Editing a minibinder against the Cascade subunit CasB

The target was CasB, a subunit of the CRISPR Cascade complex from Alphaproteobacteria: MSETETAILGWWRQTLRPEEDTAFARALRARLRRADSALEVLSEPGVQRLVRPDVLPFLRARPLELARLAQVLAGVEKHGTARLAQLLGAGDPPKLSPLRFQRLIRAPEAELATALRRALPMAGKTCNVAALGRDLLNWTDPERGEATRIGWCFDYFGAPRPEHAGEAREEETDA

The starting binder was a 72-residue minibinder: SSKSNSEKYWKFIELFFKFIEEAAEKFGDDDESNSKIRKLARKMLEIFLKEMLKAGDNMEEFFDRIKKKAEQ

Here is the predicted structure of the unmutated complex.
């Protein structure tokens, strides 16, 4: 698990879903669910913990992504090893229809948080928090966003991801 | 190389999205149809991971070959 993934999962466990639920965590989750703007989300001291120097300080320069990350992860009730797209495609029929899944991963950036918040209940509000958080931070990157969506497609349809299809072979040296 | 494979994957996935849209129009949006579409799509992805573009094929021909094999 990467440093970024570790930080996201750690923040979620400490702030949103501690093992012993707290009034602070319950109230924060409720406010994040009700928030209608990035400003409301970013005003939360619990959300600002993510941008502390020893956590993910680079997110200070990416406020809309920070807000989306916090709002989406507030909708996750339980961390598990399965990735969200795997869960959405699980079952017969799948939890989310193939057409709706395609619309989810093609959602415009401004609609992504809403689309994911609607999808999470279909996965029982359970998923790999670290992976979801990493994917959200990569989503808008021109190259990493495409790779992320490709991975979700393989996850959803239940096929091995390309990067997990076999051992990487020694690459030819072409600098 | 890994960069060449990434471009190949994305071009395949673009055709794959178009296929899902067409299949949903043809089969509908009920539970049975969604199950069939997902099963066919999964098989296509599994075949894609094992197949290589043949000399002379373009991506559309490659996609059509994979689709036909998955429908068998």
């Amino acid at each position: 698990m990467s440093e970024t993934e570790t930080a996201i999962l750690g923040w979620w466990r400490q702030t949103l879903r501690p093992e012993e639920d707290t009034a602070f965590a319950r109230a924060l989750r409720a406010r994040l669910r009700r928030a209608d703007s990035a400003l409301e989300v970013l005003s939360e001291p619990g959300v600002q913990r993510l941008v502390r120097p020893d956590v993910l300080p680079f997110l200070r320069a990416r406020p809309l992504e920070l807000a989306r990350l916090a709002q989406v992860l507030a909708g996750v009730e339980k961390h598990g090893t399965a990735r969200l797209a795997q869960l959405l495609g699980a079952g017969d029929p799948p939890k989310l229809s193939p057409l709706r899944f395609q619309r989810l991963i093609r959602a415009p950036e401004a609609e992504l948080a809403t689309a994911l918040r609607r999808a999470l209940p279909m996965a029982g509000k359970t998923c790999n928090v670290a992976a979801l958080g990493r994917d959200l931070l990569n989503w808008t990157d021109p190259e990493r966003g495409e790779a992320t969506r490709i991975g979700w497609c393989f996850d959803y349809f239940g096929a091995p991801r390309p990067e997990h299809a076999g051992e990487a072979r020694e690459e030819e040296t072409d600098a | 190389s890994s960069k060449s494979n990434s471009e190949k994957y994305w071009k395949f996935i673009e055709l794959f999205f178009k296929f899902i849209e067409e299949a949903a129009e043809k089969f509908g949006d009920d539970d049975e149809s969604n199950s069939k579409i997902r099963k066919l799509a999964r098989k296509m992805l599994e075949i894609f991971l094992k197949e290589m573009l043949k000399a002379g094929d373009n991506m559309e021909e490659f996609f059509d070959r994979i689709k036909k094999k998955a429908e068998q």

Two binder helices covered the site. The first lay along the target's helical residues Gln102, Arg106, Glu146, Ile150 and Cys153. The second followed the target's loops around Asp92 and Pro160, and both reached its Pro98 and Phe157.

Every structure and every verdict on binding here was computed, not measured. Each mutant was built from, and compared with, the best design so far, called the working design. Edited positions always belong to the binder.

Mutant 1. Trp10Tyr + Glu21Asp changed the first helix. Trp10 had rested on the target's Glu146, Arg149 and Ile150, while Glu21 had hydrogen-bonded to its Gln102 and formed a salt bridge with its Arg106. The pair came out far behind in the prediction. Tyr10 touched only Glu146, and the shorter Asp21 kept the salt bridge but lost Gln102. Either edit could have been responsible.

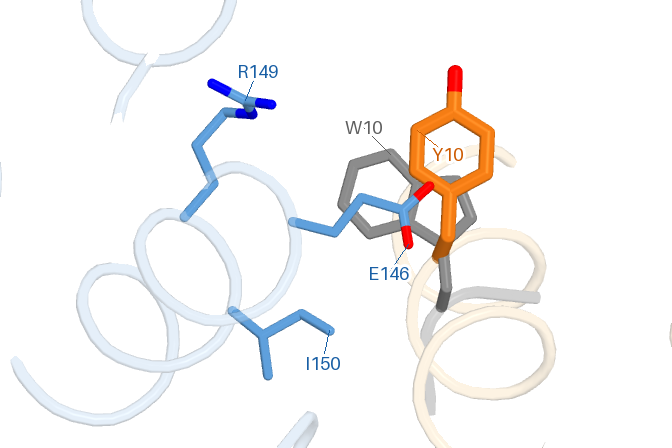
Trp10Tyr beside the target's Glu146, Arg149 and Ile150, with the old side chain gray, the new one orange and target residues blue. Each close-up shows one of several predicted models, with close polar atoms joined by dashes; the discussion ignores those that don't recur across predictions.

Mutant 2. Tyr9Gln replaced a ring lying against the target's Ile150 and Pro162. Computed binding went up, and this became the working design. Gln9 kept both partners, and the binder's Ile20 picked up the target's Leu99. Perhaps a slimmer side chain let the helix settle differently.

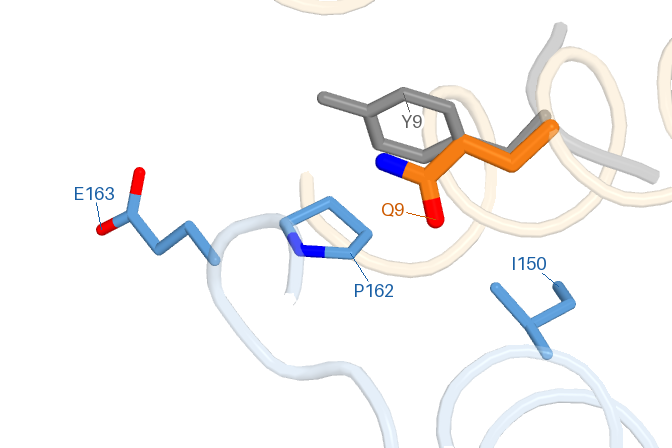
Tyr9Gln with the target's Ile150, Pro162 and Glu163.

Mutant 3. Trp10Arg put a flexible, charged side chain where the ring had met the target's Glu146, Arg149 and Ile150. It was predicted to be neutral and was not kept. Arg10 retained only Glu146, and a few contacts elsewhere on the helix lapsed. Attraction to that acidic residue may have offset the lost packing.

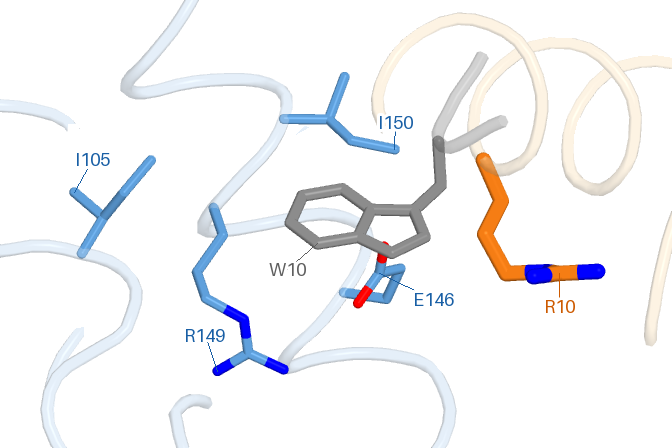
Trp10Arg with the target's Ile105, Glu146, Arg149 and Ile150.

Mutant 4. Ala24Met lengthened a residue that had just grazed the target's Leu99. The edit was predicted to diminish binding sharply. No reliable complex emerged, so there were no new contacts to read. Methionine may have been too long for the gap.

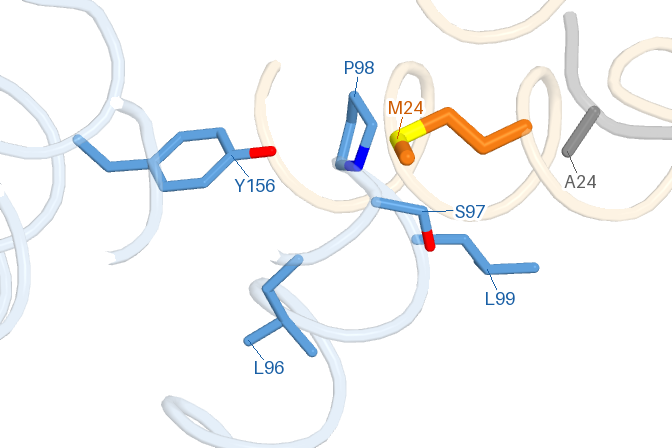
Ala24Met overlaid on the working design's pose, near the target's Ser97, Pro98 and Leu99.

Mutant 5. Asp31Trp, on the second helix, changed a residue touching the target's Pro93. Computed binding fell steeply, and the binder's placement became uncertain. Aromatic rings often stack well on proline, but this one may have been too bulky beside the loop.

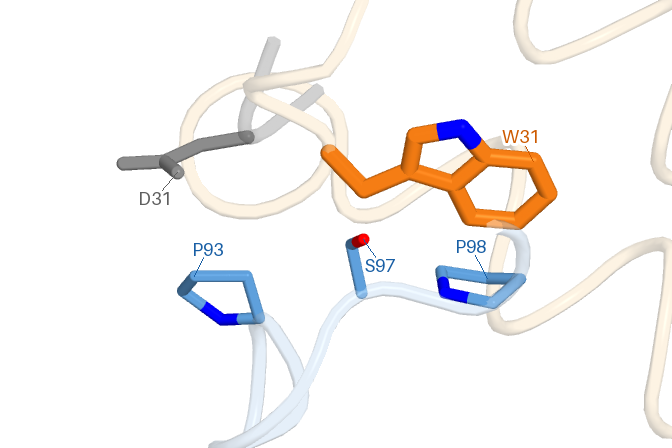
Asp31Trp overlaid on the working design's pose, near the target's Pro93, Ser97 and Pro98.

Mutant 6. Phe17Tyr added a hydroxyl to a ring nestled among the target's Gln102, Ile105, Arg106 and Cys153. This was predicted to be strongly deleterious, and the model gave no trustworthy pose. The pocket probably offered neither room nor a hydrogen-bond partner for the hydroxyl.

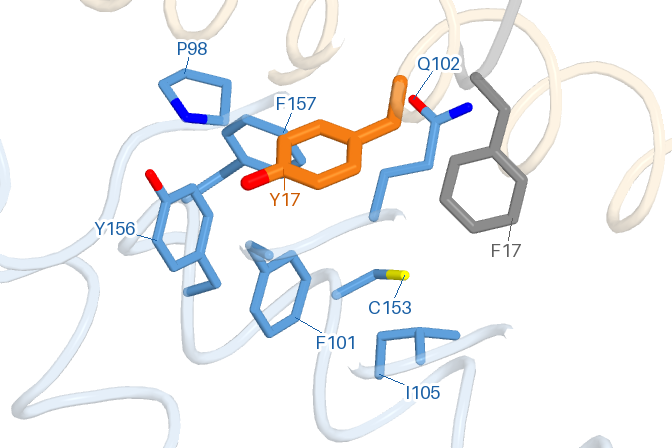
Phe17Tyr overlaid on the working design's pose, among the target's Phe101, Gln102, Ile105 and Cys153.

Mutant 7. Arg42Leu replaced a long, basic side chain that ran along the target's Phe157, Gly158 and Ala159. In the prediction it finished far behind. Leu42 reached only Ala159, and the binder's Arg38 lost its hydrogen bond to the backbone of the target's Tyr156. A short, branched side chain seemed a poor match for this stretch.

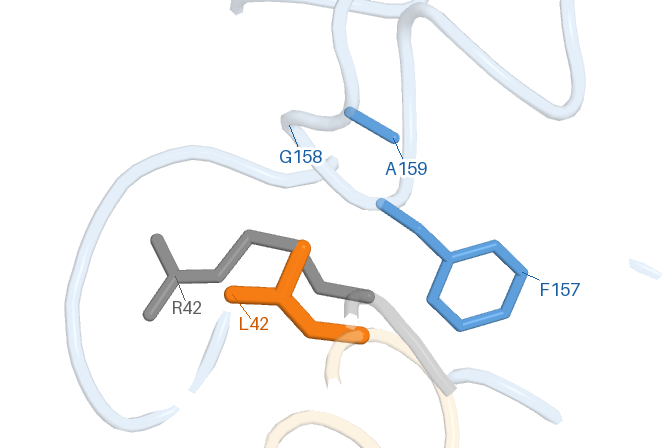
Arg42Leu with the target's Phe157, Gly158 and Ala159.

Mutant 8. Leu45Trp enlarged a residue seated against the target's Phe154, Phe157 and Ala159. Computed binding went down by a wide margin. Trp45 kept both phenylalanines and traded Ala159 for Cys153, while the binder's Arg42 lost the target's Phe157 and its Leu49 lost Pro162. Despite some new contacts elsewhere, the large ring probably unsettled its neighbours.

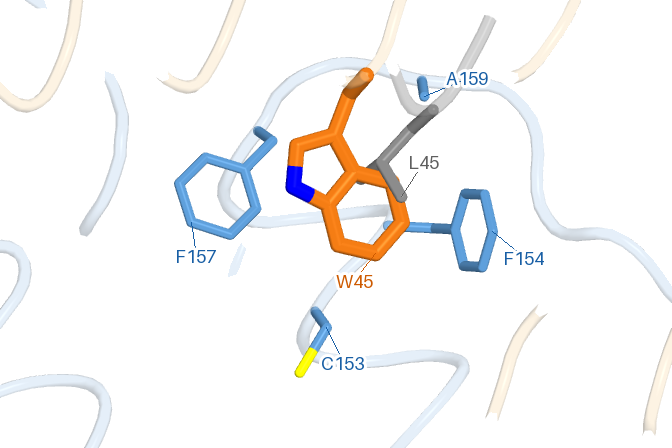
Leu45Trp with the target's Cys153, Phe154, Phe157 and Ala159.

Mutant 9. Arg42Asp + Leu45Ala altered two residues that together covered the target's Phe154 and Phe157 through Ala159. The combination was predicted to diminish binding greatly, and no dependable pose was found. The reversed charge, the loss of hydrophobic bulk, or both could have mattered.

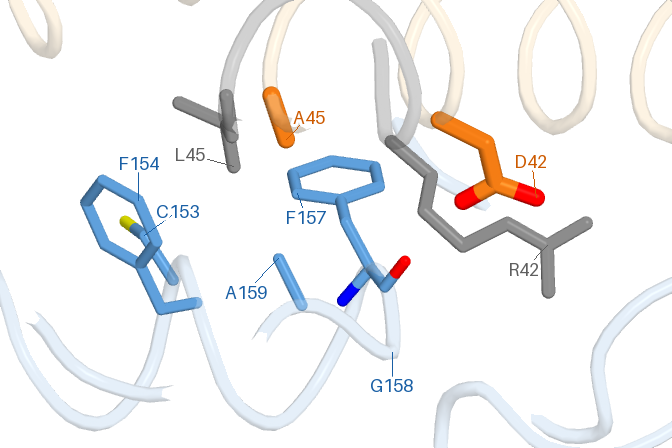
Arg42Asp + Leu45Ala with the target's Phe154, Phe157, Gly158 and Ala159.

Mutant 10. Gln9Met + Arg42Met swapped out two polar residues, the first touching the target's Ile150 and Pro162, the second its Phe157 through Ala159. This mutant came out far behind in the prediction, without a credible binding mode. Like Arg42Leu, it removed the positive charge at 42, though Met9 could have shared the blame.

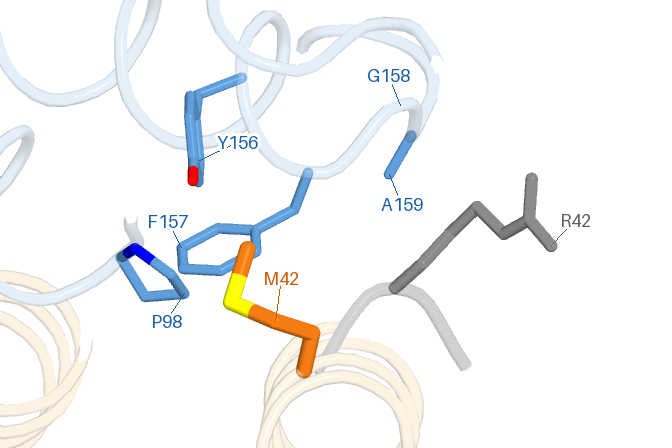
Arg42Met overlaid on the working design's pose, near the target's Phe157, Gly158 and Ala159.

Mutant 11. Arg38Asp changed a residue that hydrogen-bonded to the target's backbone at Gly89 and Tyr156 and leaned on its Pro94 and Phe157. A large drop in computed binding followed, and the model could not place the binder with confidence. Aspartate is short and cannot normally donate hydrogen bonds, so it probably could not bridge those two segments.

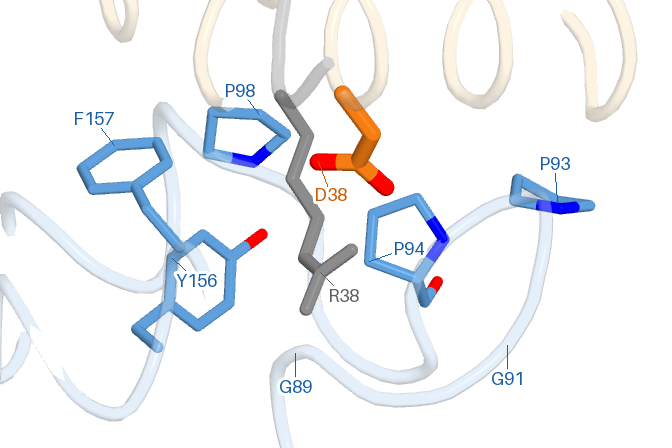
Arg38Asp overlaid on the working design's pose, near the target's Gly89, Pro94, Tyr156 and Phe157.

Mutant 12. Arg42Lys exchanged one basic residue for another along the target's Phe157, Gly158 and Ala159. It was predicted to boost binding and joined Gln9 in the working design. Lys42 stayed on Phe157 and Gly158 but left Ala159, so the contacts did not explain the gain. The variants here suggested a preference for a long, positive side chain, although no salt bridge appeared.

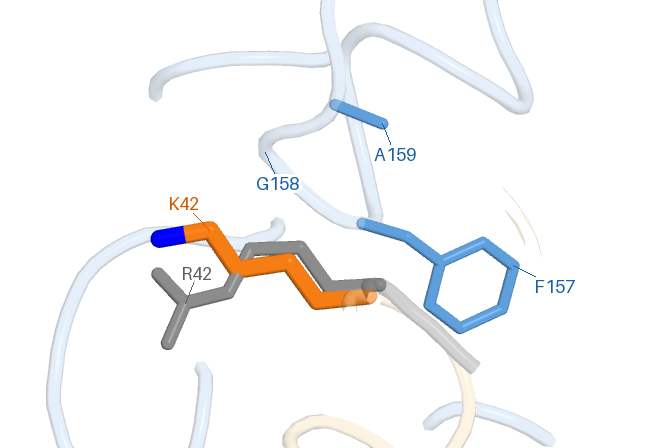
Arg42Lys with the target's Phe157, Gly158 and Ala159.

Mutant 13. Ala41Ser added a hydroxyl to a small residue facing the target's Phe157. The prediction put it behind the working design. Ser41 still touched the ring, but a polar group was probably less comfortable there than a methyl, and serine also favors helices less.

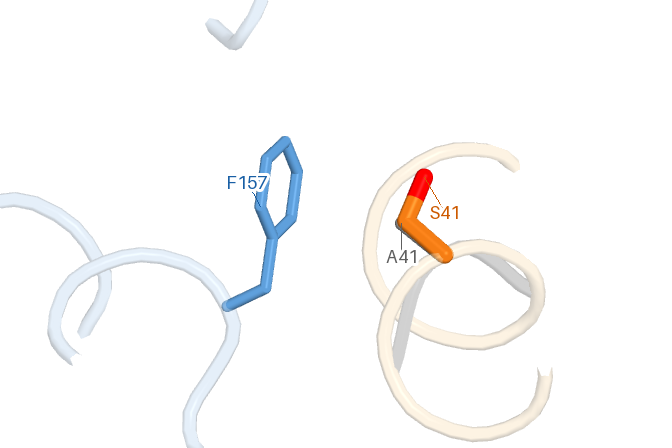
Ala41Ser with the target's Phe157.

Mutant 14. Glu14Gln removed the charge from a residue with no lasting target contact. Computed binding held level, and the edit was not kept. Gln14 also stayed clear of the target, which likely explained the indifference. Nearby, the binder's Trp10 took over from its Ser6 in hydrogen-bonding to the target's Glu146.

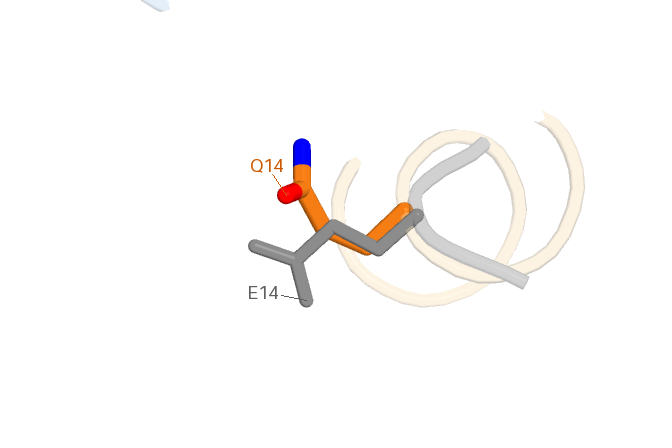
Glu14Gln, with no target residue close enough to be drawn.

Mutant 15. Ser6Val + Ala24Val changed the first helix at two points. Ser6 had hydrogen-bonded to the target's Glu146, and Ala24 had only skimmed its Leu99. The pair was predicted to be beneficial, and both edits entered the working design. Val6 gave up the hydrogen bond and lightly brushed Glu146, Ala147 and Ile150, while Val24 made real contact with Leu99. Valine may have filled a gap that methionine overfilled, but neither edit was tested alone.

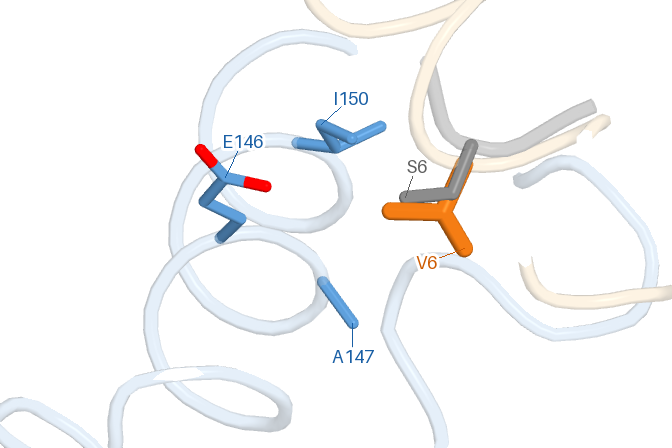
Ser6Val with the target's Glu146, Ala147 and Ile150.

Mutant 16. Arg38Trp put a large ring where arginine had bonded to the target's Gly89 and Tyr156 backbone and touched its Pro94 and Phe157. The edit was predicted to be highly deleterious, leaving no convincing complex. Tryptophan can donate a hydrogen bond, but its rigid bulk probably did not fit this space.

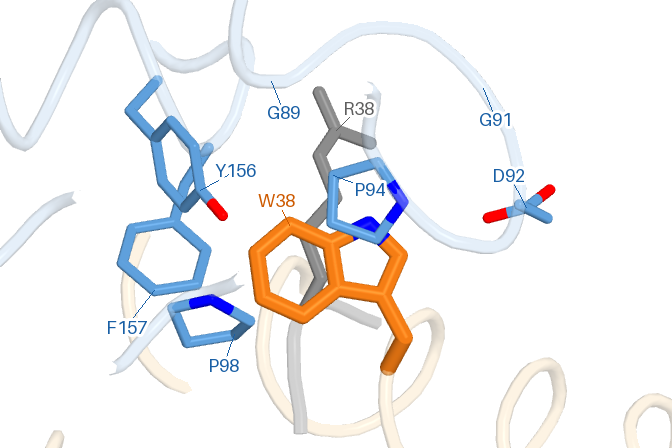
Arg38Trp overlaid on the working design's pose, near the target's Gly89, Pro94, Tyr156 and Phe157.

Mutant 17. Arg38His tried a smaller ring against the same target residues, Gly89, Pro94, Tyr156 and Phe157. It came out even in the prediction, so arginine stayed. His38 preserved both backbone hydrogen bonds and the packing, and also leaned on Tyr156. Well-placed hydrogen bonds seemed to matter more here than a full positive charge.

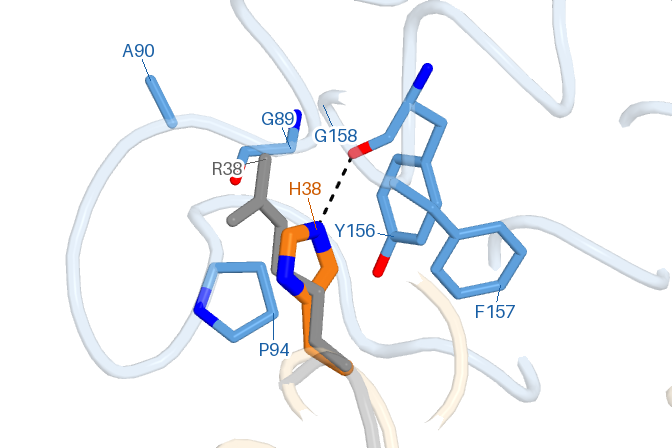
Arg38His with the target's Gly89, Pro94, Tyr156 and Phe157.

The best design overall was mutant 15, which carried Ser6Val + Tyr9Gln + Ala24Val + Arg42Lys. It came out far ahead of the start in the prediction, with a confidently modelled interface: SSKSNVEKQWKFIELFFKFIEEAVEKFGDDDESNSKIRKLAKKMLEIFLKEMLKAGDNMEEFFDRIKKKAEQ

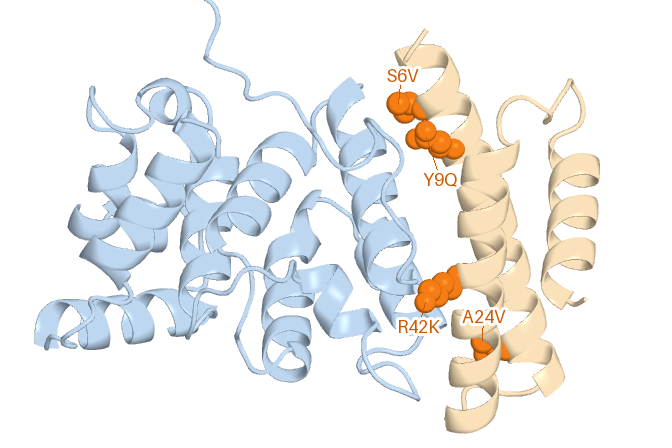
The final complex, with the target pale blue, the binder pale orange and the side chains that differ from the start as orange spheres.

What did this target want? The predictions favored closely fitted hydrophobic side chains at the centre: the binder's Phe17 in the pocket by the target's Ile105 and Cys153, and its Ala41 and Leu45 against the target's Phe157. Binder position 38 called for a side chain able to hydrogen-bond to the target's Gly89 and Tyr156 backbone, either arginine or histidine. Position 42 did best with a long, basic residue, lysine above arginine. Glutamine was preferred to tyrosine at 9, and valines at 6 and 24 were favored as a pair. The binder's Glu21 and Lys39 kept salt bridges to the target's Arg106 and Asp92, though neither was tested alone. Positions 10 and 14 tolerated arginine and glutamine, respectively.

The predictions argued against a hydroxyl at binder positions 17 or 41, methionine at 24, tryptophan at 31, 38 or 45, aspartate at 38 and leucine at 42. Throughout, they favored modest refinements of fit over large additions of bulk.